# Nanobody mutations against UPF0235 protein H3C57_05075

Target, UPF0235 protein H3C57_05075 from Gammaproteobacteria: MAARPELLCGRWENDCLVLPVRVRARTRRLELGAPRAGRLQLSLTAPPLDGRANAQAQELLADHFGVNASRISLVQGASSRDKLFRIDAPSRLPPQLLQA

Starting nanobody (VHH): QVQLQESGGGLVQAGGSLRLSCAASGRTASIYNMGWFRQAPGKEREFVATVHRNYGVAVYADFVKGRFTLSRDNAKNMVYLQMNSLKPEDTAVYYCGAGGRNFVGLKPKYYDYWGQGTQVTVSS

A model of the two together, with the target as the first chain:
């Protein structure tokens, strides 16, 4: 029962959403922003140290897409601000992904 | 409290069309999502289509494959599901759901209010 709408960024591989993001670490608040230049914008409070920013990004995405964090994997960009995540079978979608 | 009233169900031959309507009343200002789910006997209620109040792009289950169109009239608190090219496997009770959370919910658990359902039967 996959809902696979066309999104402003990201693509579907079966029931998984492959989602490009841009992260900004050490910000004042944890926030899921709107897409910009084909990447969903993430503001993270964690430092970019020892995978802490990556772990926080994973938790933020899990919360907004309605899945356990174990269903989210970092596919590319472990050491980059530009990351690619894979989200298995999201149960909800942030509405900013749908506005053209 | 929000009340939902479905209409438009019925019996139709395969390949035919039906238009379902859902009217919301009560405290409708709190509703973000309005959408349709369906339930065939012995199955769980499954997502069909939804549309967010502020983001008018409808979201559809994969099995829809362009056959259904969901529209929403915020001024009238109505949603409509135009169902074309109907197949016997579309036979189910169709439920209108409404949710007050500001995201696009793809599962029944995100919908707090439900109509009574309207039967759609597609004969071969």

The site comprised the target's N-terminal residues and its C-terminal stretch from Ser91 onward. The nanobody's CDR3 lay along target Ser91 to Leu93, CDR2 met target Pro5, Pro95 and Leu98, and the framework reached target Ala2 to Arg4. Numbering is sequential along each chain and follows no antibody scheme.

All structures and binding outcomes here were computed, not measured. Each variant was built on and compared with the baseline, the best design up to that point.

## N54P

Binder Asn54, in CDR2, had no steady contact with the target. N54P was predicted to improve binding and became the baseline. Proline made no steady contact either, and binder Val104 lost its packing on target Pro95, so contacts did not explain the gain. Proline may have stiffened CDR2 in a useful shape.

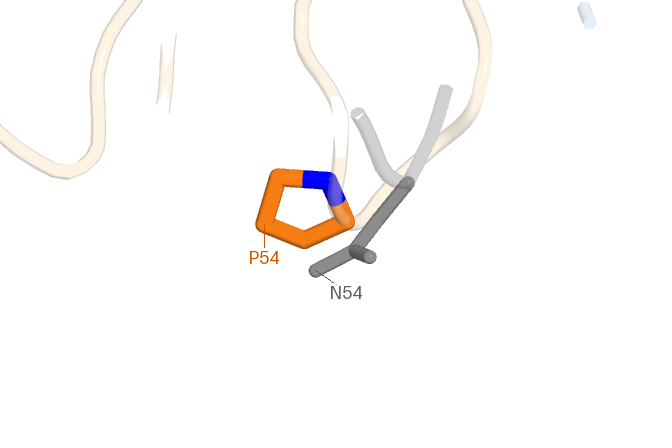
N54P, with no target residue near enough to draw; close-ups show old side chains in gray, new ones in orange and target residues in blue. These views use one predicted model apiece and draw its polar contacts as dashes; the text counts only contacts that most of the models share.

## Y110N

Binder Tyr110, in CDR3, packed against and hydrogen-bonded to target Ser91 and Arg92. Y110N ranked about the same and was not kept. Asparagine only grazed those residues, and binder Leu106 left target Ala3. Binder Phe103 and Val104 gained packing on target His64 and Pro95, respectively, perhaps offsetting the losses, while binder Arg101 drew near the like-charged target Arg92.

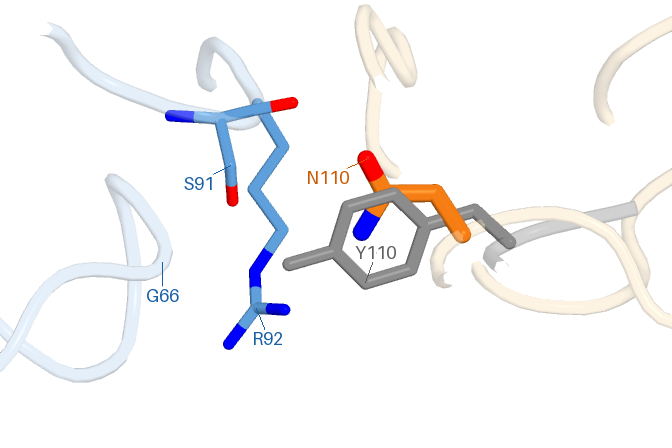
Y110N beside target Ser91 and Arg92.

## V57T

In CDR2, binder Val57 rested on target Leu98 and Ala100. Predicted affinity fell with V57T, and the baseline stayed. Threonine made only faint contact with target Leu98 to Ala100, although binder Leu106 gained packing on target Arg92. Swapping a methyl for a hydroxyl probably suited this nonpolar patch poorly.

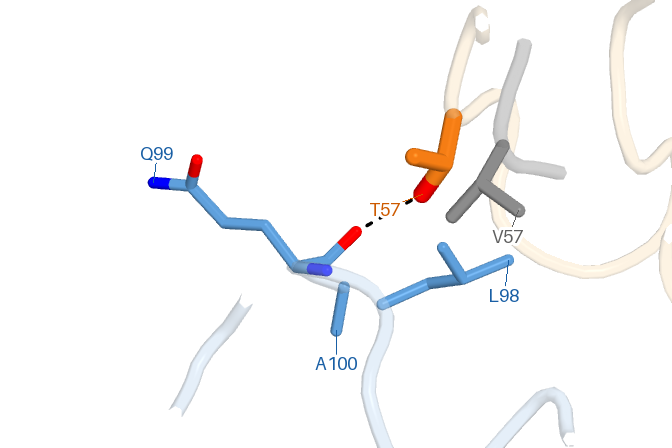
V57T with target Leu98, Gln99 and Ala100.

## V104I

Binder Val104, in CDR3, formed a backbone hydrogen bond with target Leu93 and packed on target Leu98. V104I left predicted binding essentially unchanged and was set aside. Isoleucine made the same contacts, suggesting that the extra carbon fitted but added little.

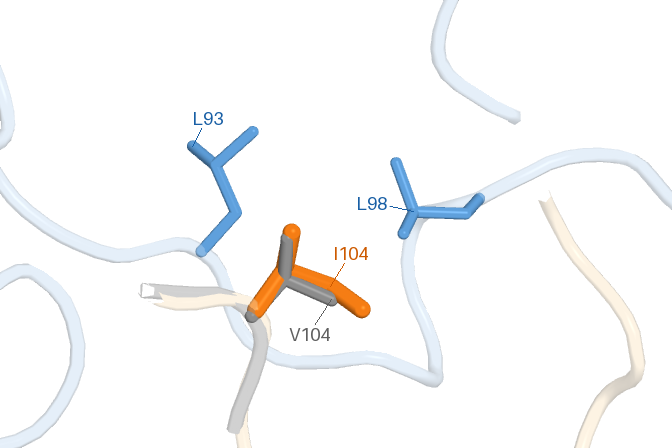
V104I next to target Leu93 and Leu98.

## F103I, K107S and Y110N

These mutations all lay in CDR3. Binder Phe103 packed on target Arg92, Lys107 leaned on target Ser91, and Tyr110 packed against and hydrogen-bonded to both. The combination was predicted to boost binding, and all three mutations joined N54P in the baseline.

Ile103 still packed on Arg92, and Ser107 formed a backbone hydrogen bond with Ser91. Asn110 hydrogen-bonded to the Ser91 backbone and to Arg92, against which it also packed. Binder Arg101 gained a salt bridge with target Asp63, despite sitting near the positive Arg92. Binder Phe47 picked up target Ala2, while binder Leu106 lost target Ala3. Smaller side chains may have let CDR3 settle more closely. No single mutation could be credited, and Y110N alone had been neutral.

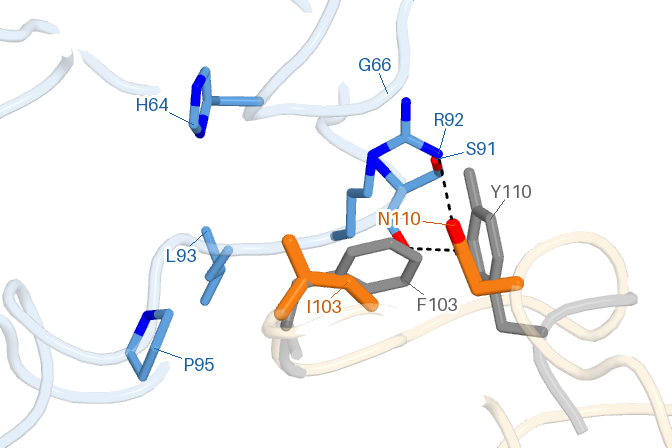
Y110N and F103I with target His64, Ser91, Arg92, Leu93 and Pro95.

## Y55T, V104I and K109G

Binder Tyr55, in CDR2, lay against target Pro95. In CDR3, Val104 held the backbone of target Leu93 and packed on target Pro95 and Leu98, while Lys109 had no steady contact. Predicted affinity held level, so the baseline was retained.

Thr55 gave up Pro95 and only brushed target Ala100, and Gly109 made no steady contact. Ile104 kept valine's contacts and added packing on Leu93. Binder Val57 reached target Ala100, and binder Asn110 gained a hydrogen bond to target Ser91. These gains may have balanced the loss of the tyrosine ring.

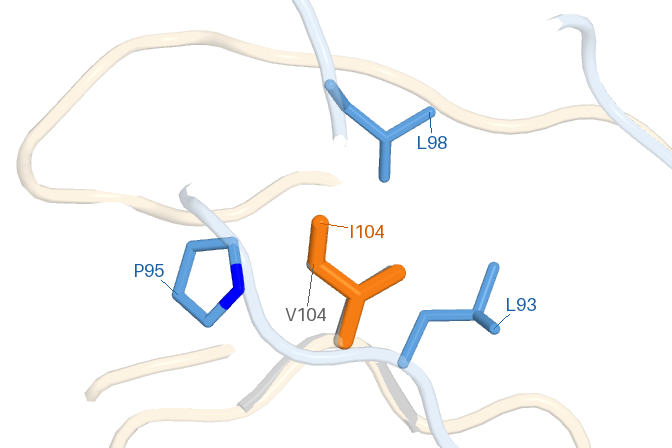
V104I among target Leu93, Pro95 and Leu98.

## R101Y, S107F and N110K

In CDR3, binder Arg101 formed the salt bridge with target Asp63, Ser107 bonded to the backbone of target Ser91, and Asn110 bonded to both Ser91 and target Arg92. This variant ranked far worse and was dropped. No reliable model of the complex emerged. Losing the salt bridge, adding bulk near Ser91 or placing a positive lysine beside Arg92 could each have contributed.

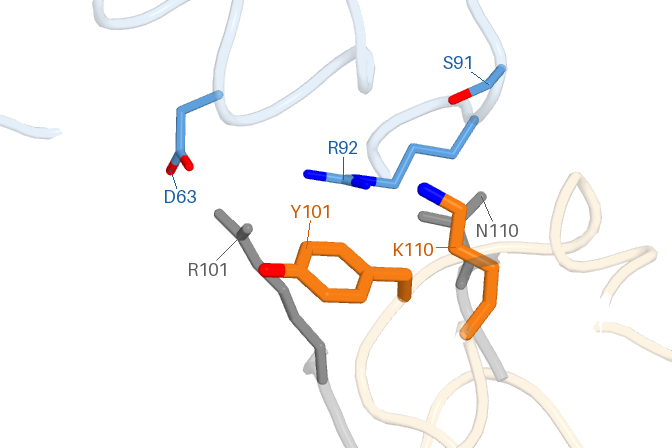
N110K and R101Y with target Asp63, Ser91 and Arg92.

## R101Q, I103V and G105D

Binder Arg101 paired with target Asp63, Ile103 packed on target Arg92, and Gly105 skimmed target Ser91 and Arg92. Together the mutations were predicted to impair binding severely, and none was kept.

Val103 stayed on Arg92, and Asp105 packed against it and formed a salt bridge. Gln101, however, lost Asp63 and hardly reached Arg92. Binder Ser107 and Asn110 lost their bonds to the Ser91 backbone, and Asn110 its packing on Arg92. The new charge pair apparently could not compensate for the accompanying changes.

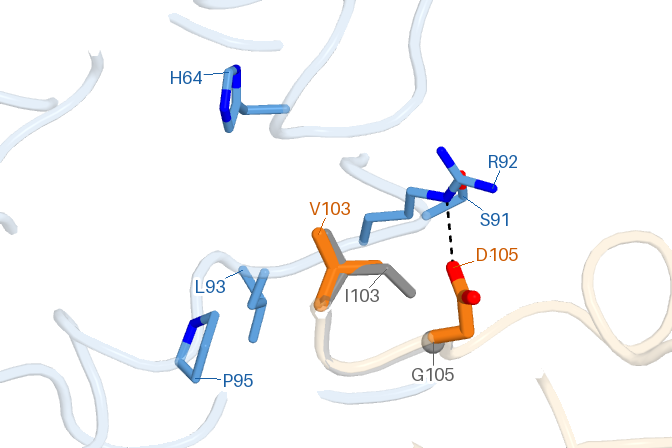
I103V and G105D near target His64, Ser91, Arg92 and Leu93.

## N33I

Binder Asn33, in CDR1, made no lasting contact with the target. With N33I, predicted affinity fell steeply, and the asparagine was retained. Isoleucine had no steady contact either, yet binder Phe47 and Asp62 lost their contacts with target Ala2, and binder Tyr55 left target Pro95. The effect seemed indirect, perhaps because Asn33 supported the neighboring binder loops.

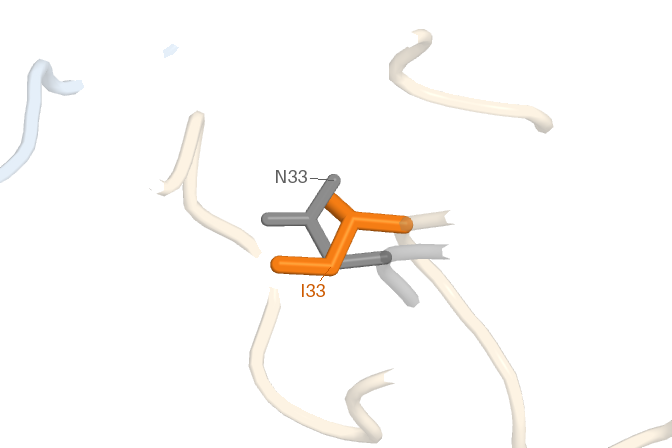
N33I, with no target residue close enough to be drawn.

## I103V, V104F and S107P

Binder Ile103 packed on target Arg92. Val104 sat against target Pro95 and Leu98 and bonded to the backbone of target Leu93, as Ser107 did to that of target Ser91. The variant was predicted to diminish binding greatly and was discarded. Its placement on the target was too uncertain to read contacts. Proline lacks a backbone NH and phenylalanine might have crowded the nonpolar patch, but neither effect was separated from that of I103V.

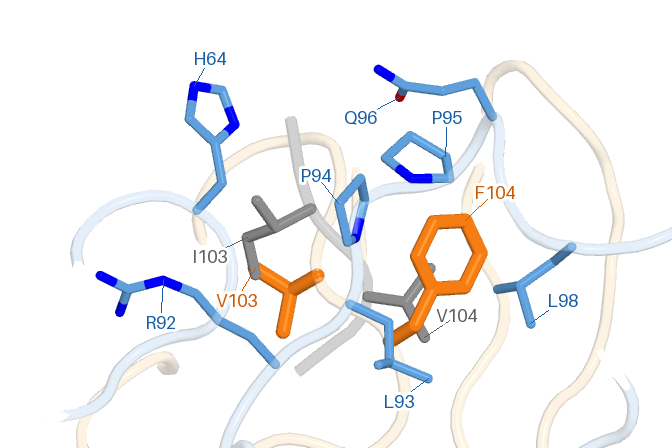
V104F and I103V laid onto the baseline's pose, with target Arg92, Leu93, Pro95 and Leu98.

## R101P, I103S and N110I

Binder Arg101 bridged to target Asp63, Ile103 lay on target Arg92, and Asn110 hydrogen-bonded to target Ser91 and Arg92. Against the baseline, this set ranked far worse and went no further. It gave no trustworthy bound arrangement. The mutations removed a charge, a nonpolar side chain and a hydrogen-bonding amide at once, and any of these could have mattered.

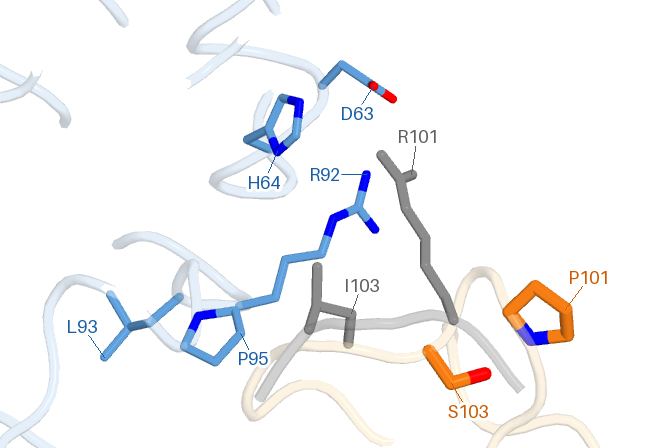
R101P and I103S laid onto the baseline's pose, with target Asp63, His64 and Arg92.

## I103V

Here binder Ile103, which packed on target Arg92, was shortened by one carbon with no other mutation. Predicted affinity fell sharply, so isoleucine stayed. Valine still packed on Arg92, now joined by binder Arg101. Farther away, binder Phe47 lost target Ala2, binder Val59 lost target Leu98, and binder Asp62 lost target Ala3.

Phenylalanine and isoleucine may both have supplied enough nonpolar bulk to seat the nanobody, where valine fell short. This mutation could also have accounted for much of the loss in the two earlier combinations containing it.

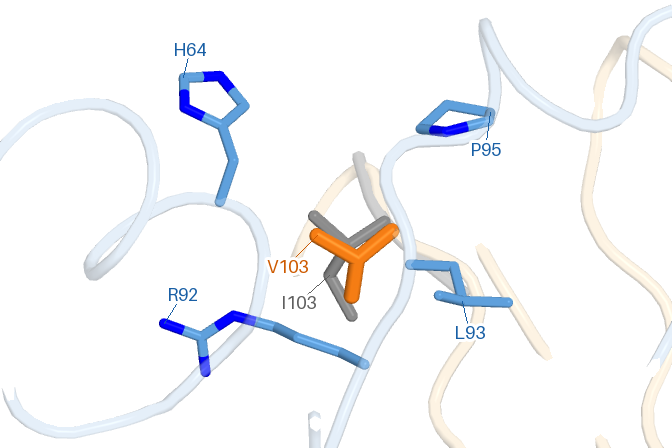
I103V with target His64, Arg92, Leu93 and Pro95.

## R101H, V104E and G105W

Binder Arg101 paired with target Asp63, Val104 engaged target Leu93, Pro95 and Leu98, and Gly105 lightly touched target Ser91 and Arg92. A large predicted loss of binding followed, leaving the baseline in place. The complex could not be modelled with confidence. Plausible causes included the loss of arginine's charge, a carboxylate on a nonpolar patch, and tryptophan's bulk where there had been no side chain.

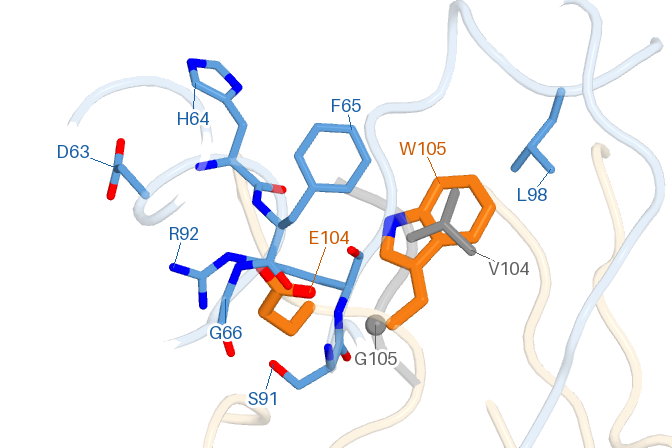
V104E and G105W laid onto the baseline's pose, with target Asp63, Ser91, Arg92 and Leu98.

## V59L, R101G and N102F

Binder Val59, in CDR2, packed on target Pro5 and Leu98. In CDR3, Arg101 bridged to target Asp63, and Asn102 just grazed target Pro95. The variant ranked far worse and was not carried forward. Without a dependable bound model, the cause stayed open. Leucine may have fitted poorly at valine's site, while glycine removed the salt bridge and could have loosened CDR3.

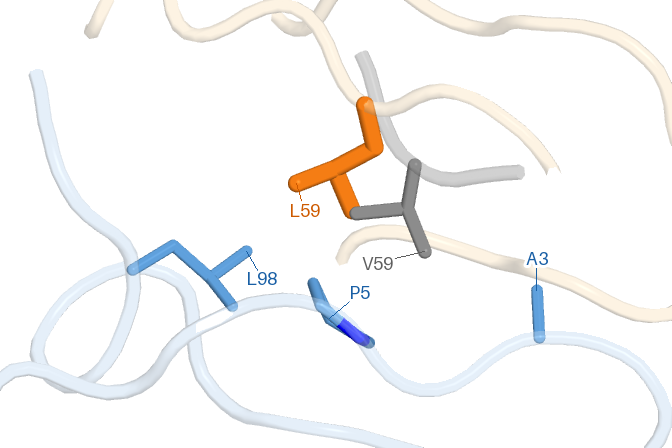
V59L beside target Ala3, Pro5 and Leu98.

## V59Y

This mutation changed only binder Val59, the residue against target Pro5 and Leu98. V59Y was predicted to impair binding heavily, and valine was kept. No convincing complex was obtained. The space where the target's two ends met was probably too tight for a large ring, which would also fit the result of the combination containing V59L.

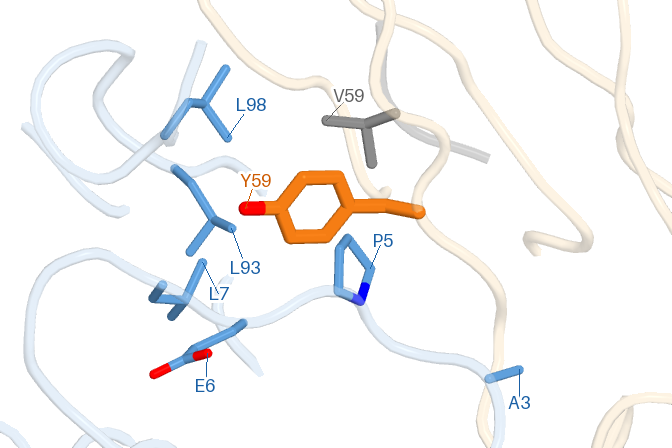
V59Y with target Ala3, Pro5, Leu7, Leu93 and Leu98.

## N102D

Binder Asn102 had only marginal contact with target Pro95. N102D made no appreciable difference to predicted affinity and was not adopted. Aspartate remained just as peripheral, so its charge presumably had little to gain or lose there.

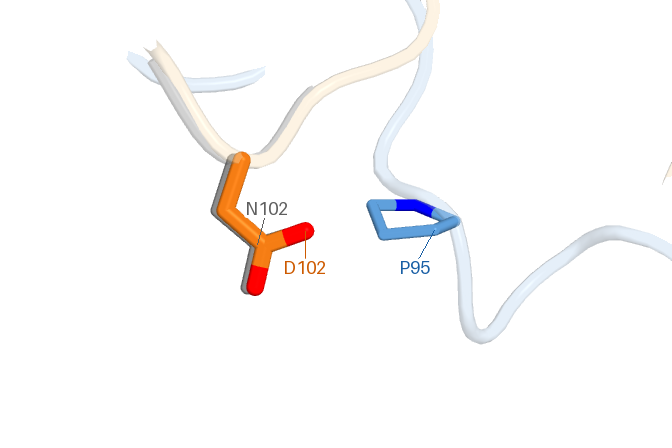
N102D near target Pro95.

## N110W

Binder Asn110 hydrogen-bonded to the backbone of target Ser91 and to target Arg92, on which it also packed. N110W ranked worse, and the baseline stood. Tryptophan bonded to Ser91 and packed on Arg92, but the hydrogen bond to Arg92 disappeared, as did the salt bridge from binder Arg101 to target Asp63. Since tyrosine had matched asparagine earlier, an aromatic ring as such was unlikely to be the problem. The larger indole may have disturbed the polar contacts around Arg92.

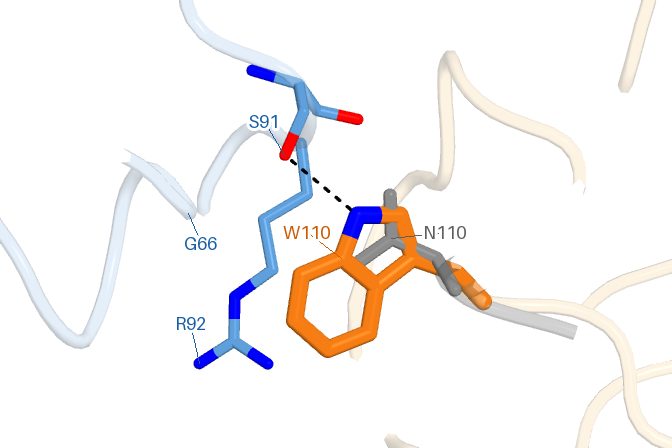
N110W beside target Gly66, Ser91 and Arg92.

## The final design and what the target wants

The best design carried N54P, F103I, K107S and Y110N. It ranked far better than the starting nanobody, and its interface was predicted with confidence.

Final sequence: QVQLQESGGGLVQAGGSLRLSCAASGRTASIYNMGWFRQAPGKEREFVATVHRPYGVAVYADFVKGRFTLSRDNAKNMVYLQMNSLKPEDTAVYYCGAGGRNIVGLSPKNYDYWGQGTQVTVSS

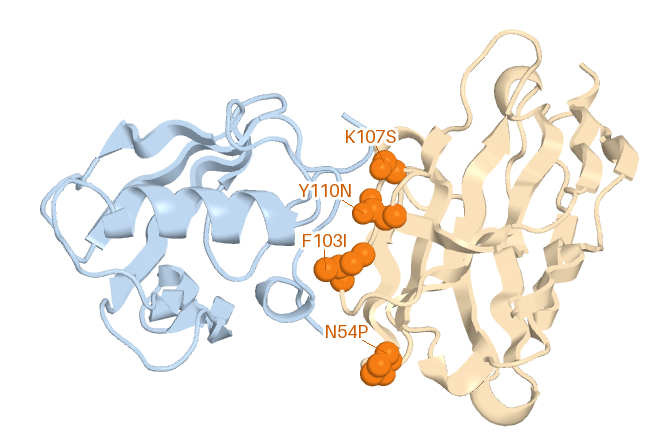
The final complex, with the target in pale blue, the binder in pale orange and side chains that differ from the start as orange spheres.

The predictions favored a CDR3 that followed the target's backbone, with binder Val104 hydrogen-bonded to target Leu93, and binder Leu106 and Ser107 to target Ser91. Against target Arg92, they favored a nonpolar residue larger than valine at binder position 103 and a hydrogen-bonding side chain at 110, where asparagine and tyrosine had ranked alike. Binder Arg101 supplied a positive charge for target Asp63. Every variant replacing it ranked far worse, though each also carried other mutations.

The nonpolar patch of target Pro5, Pro95 and Leu98 was best served by compact aliphatic side chains: valine at binder positions 57 and 59, and valine or isoleucine at 104. Binder His52 and Tyr55 covered Pro95, while framework Phe47 and Asp62 held the target's N-terminus, with Asp62 pairing with target Arg4. Away from direct contact, the predictions favored Pro54 and Asn33 in the binder.

The single mutations that the predictions argued against were threonine at 57, tyrosine at 59, valine at 103, tryptophan at 110 and isoleucine at 33.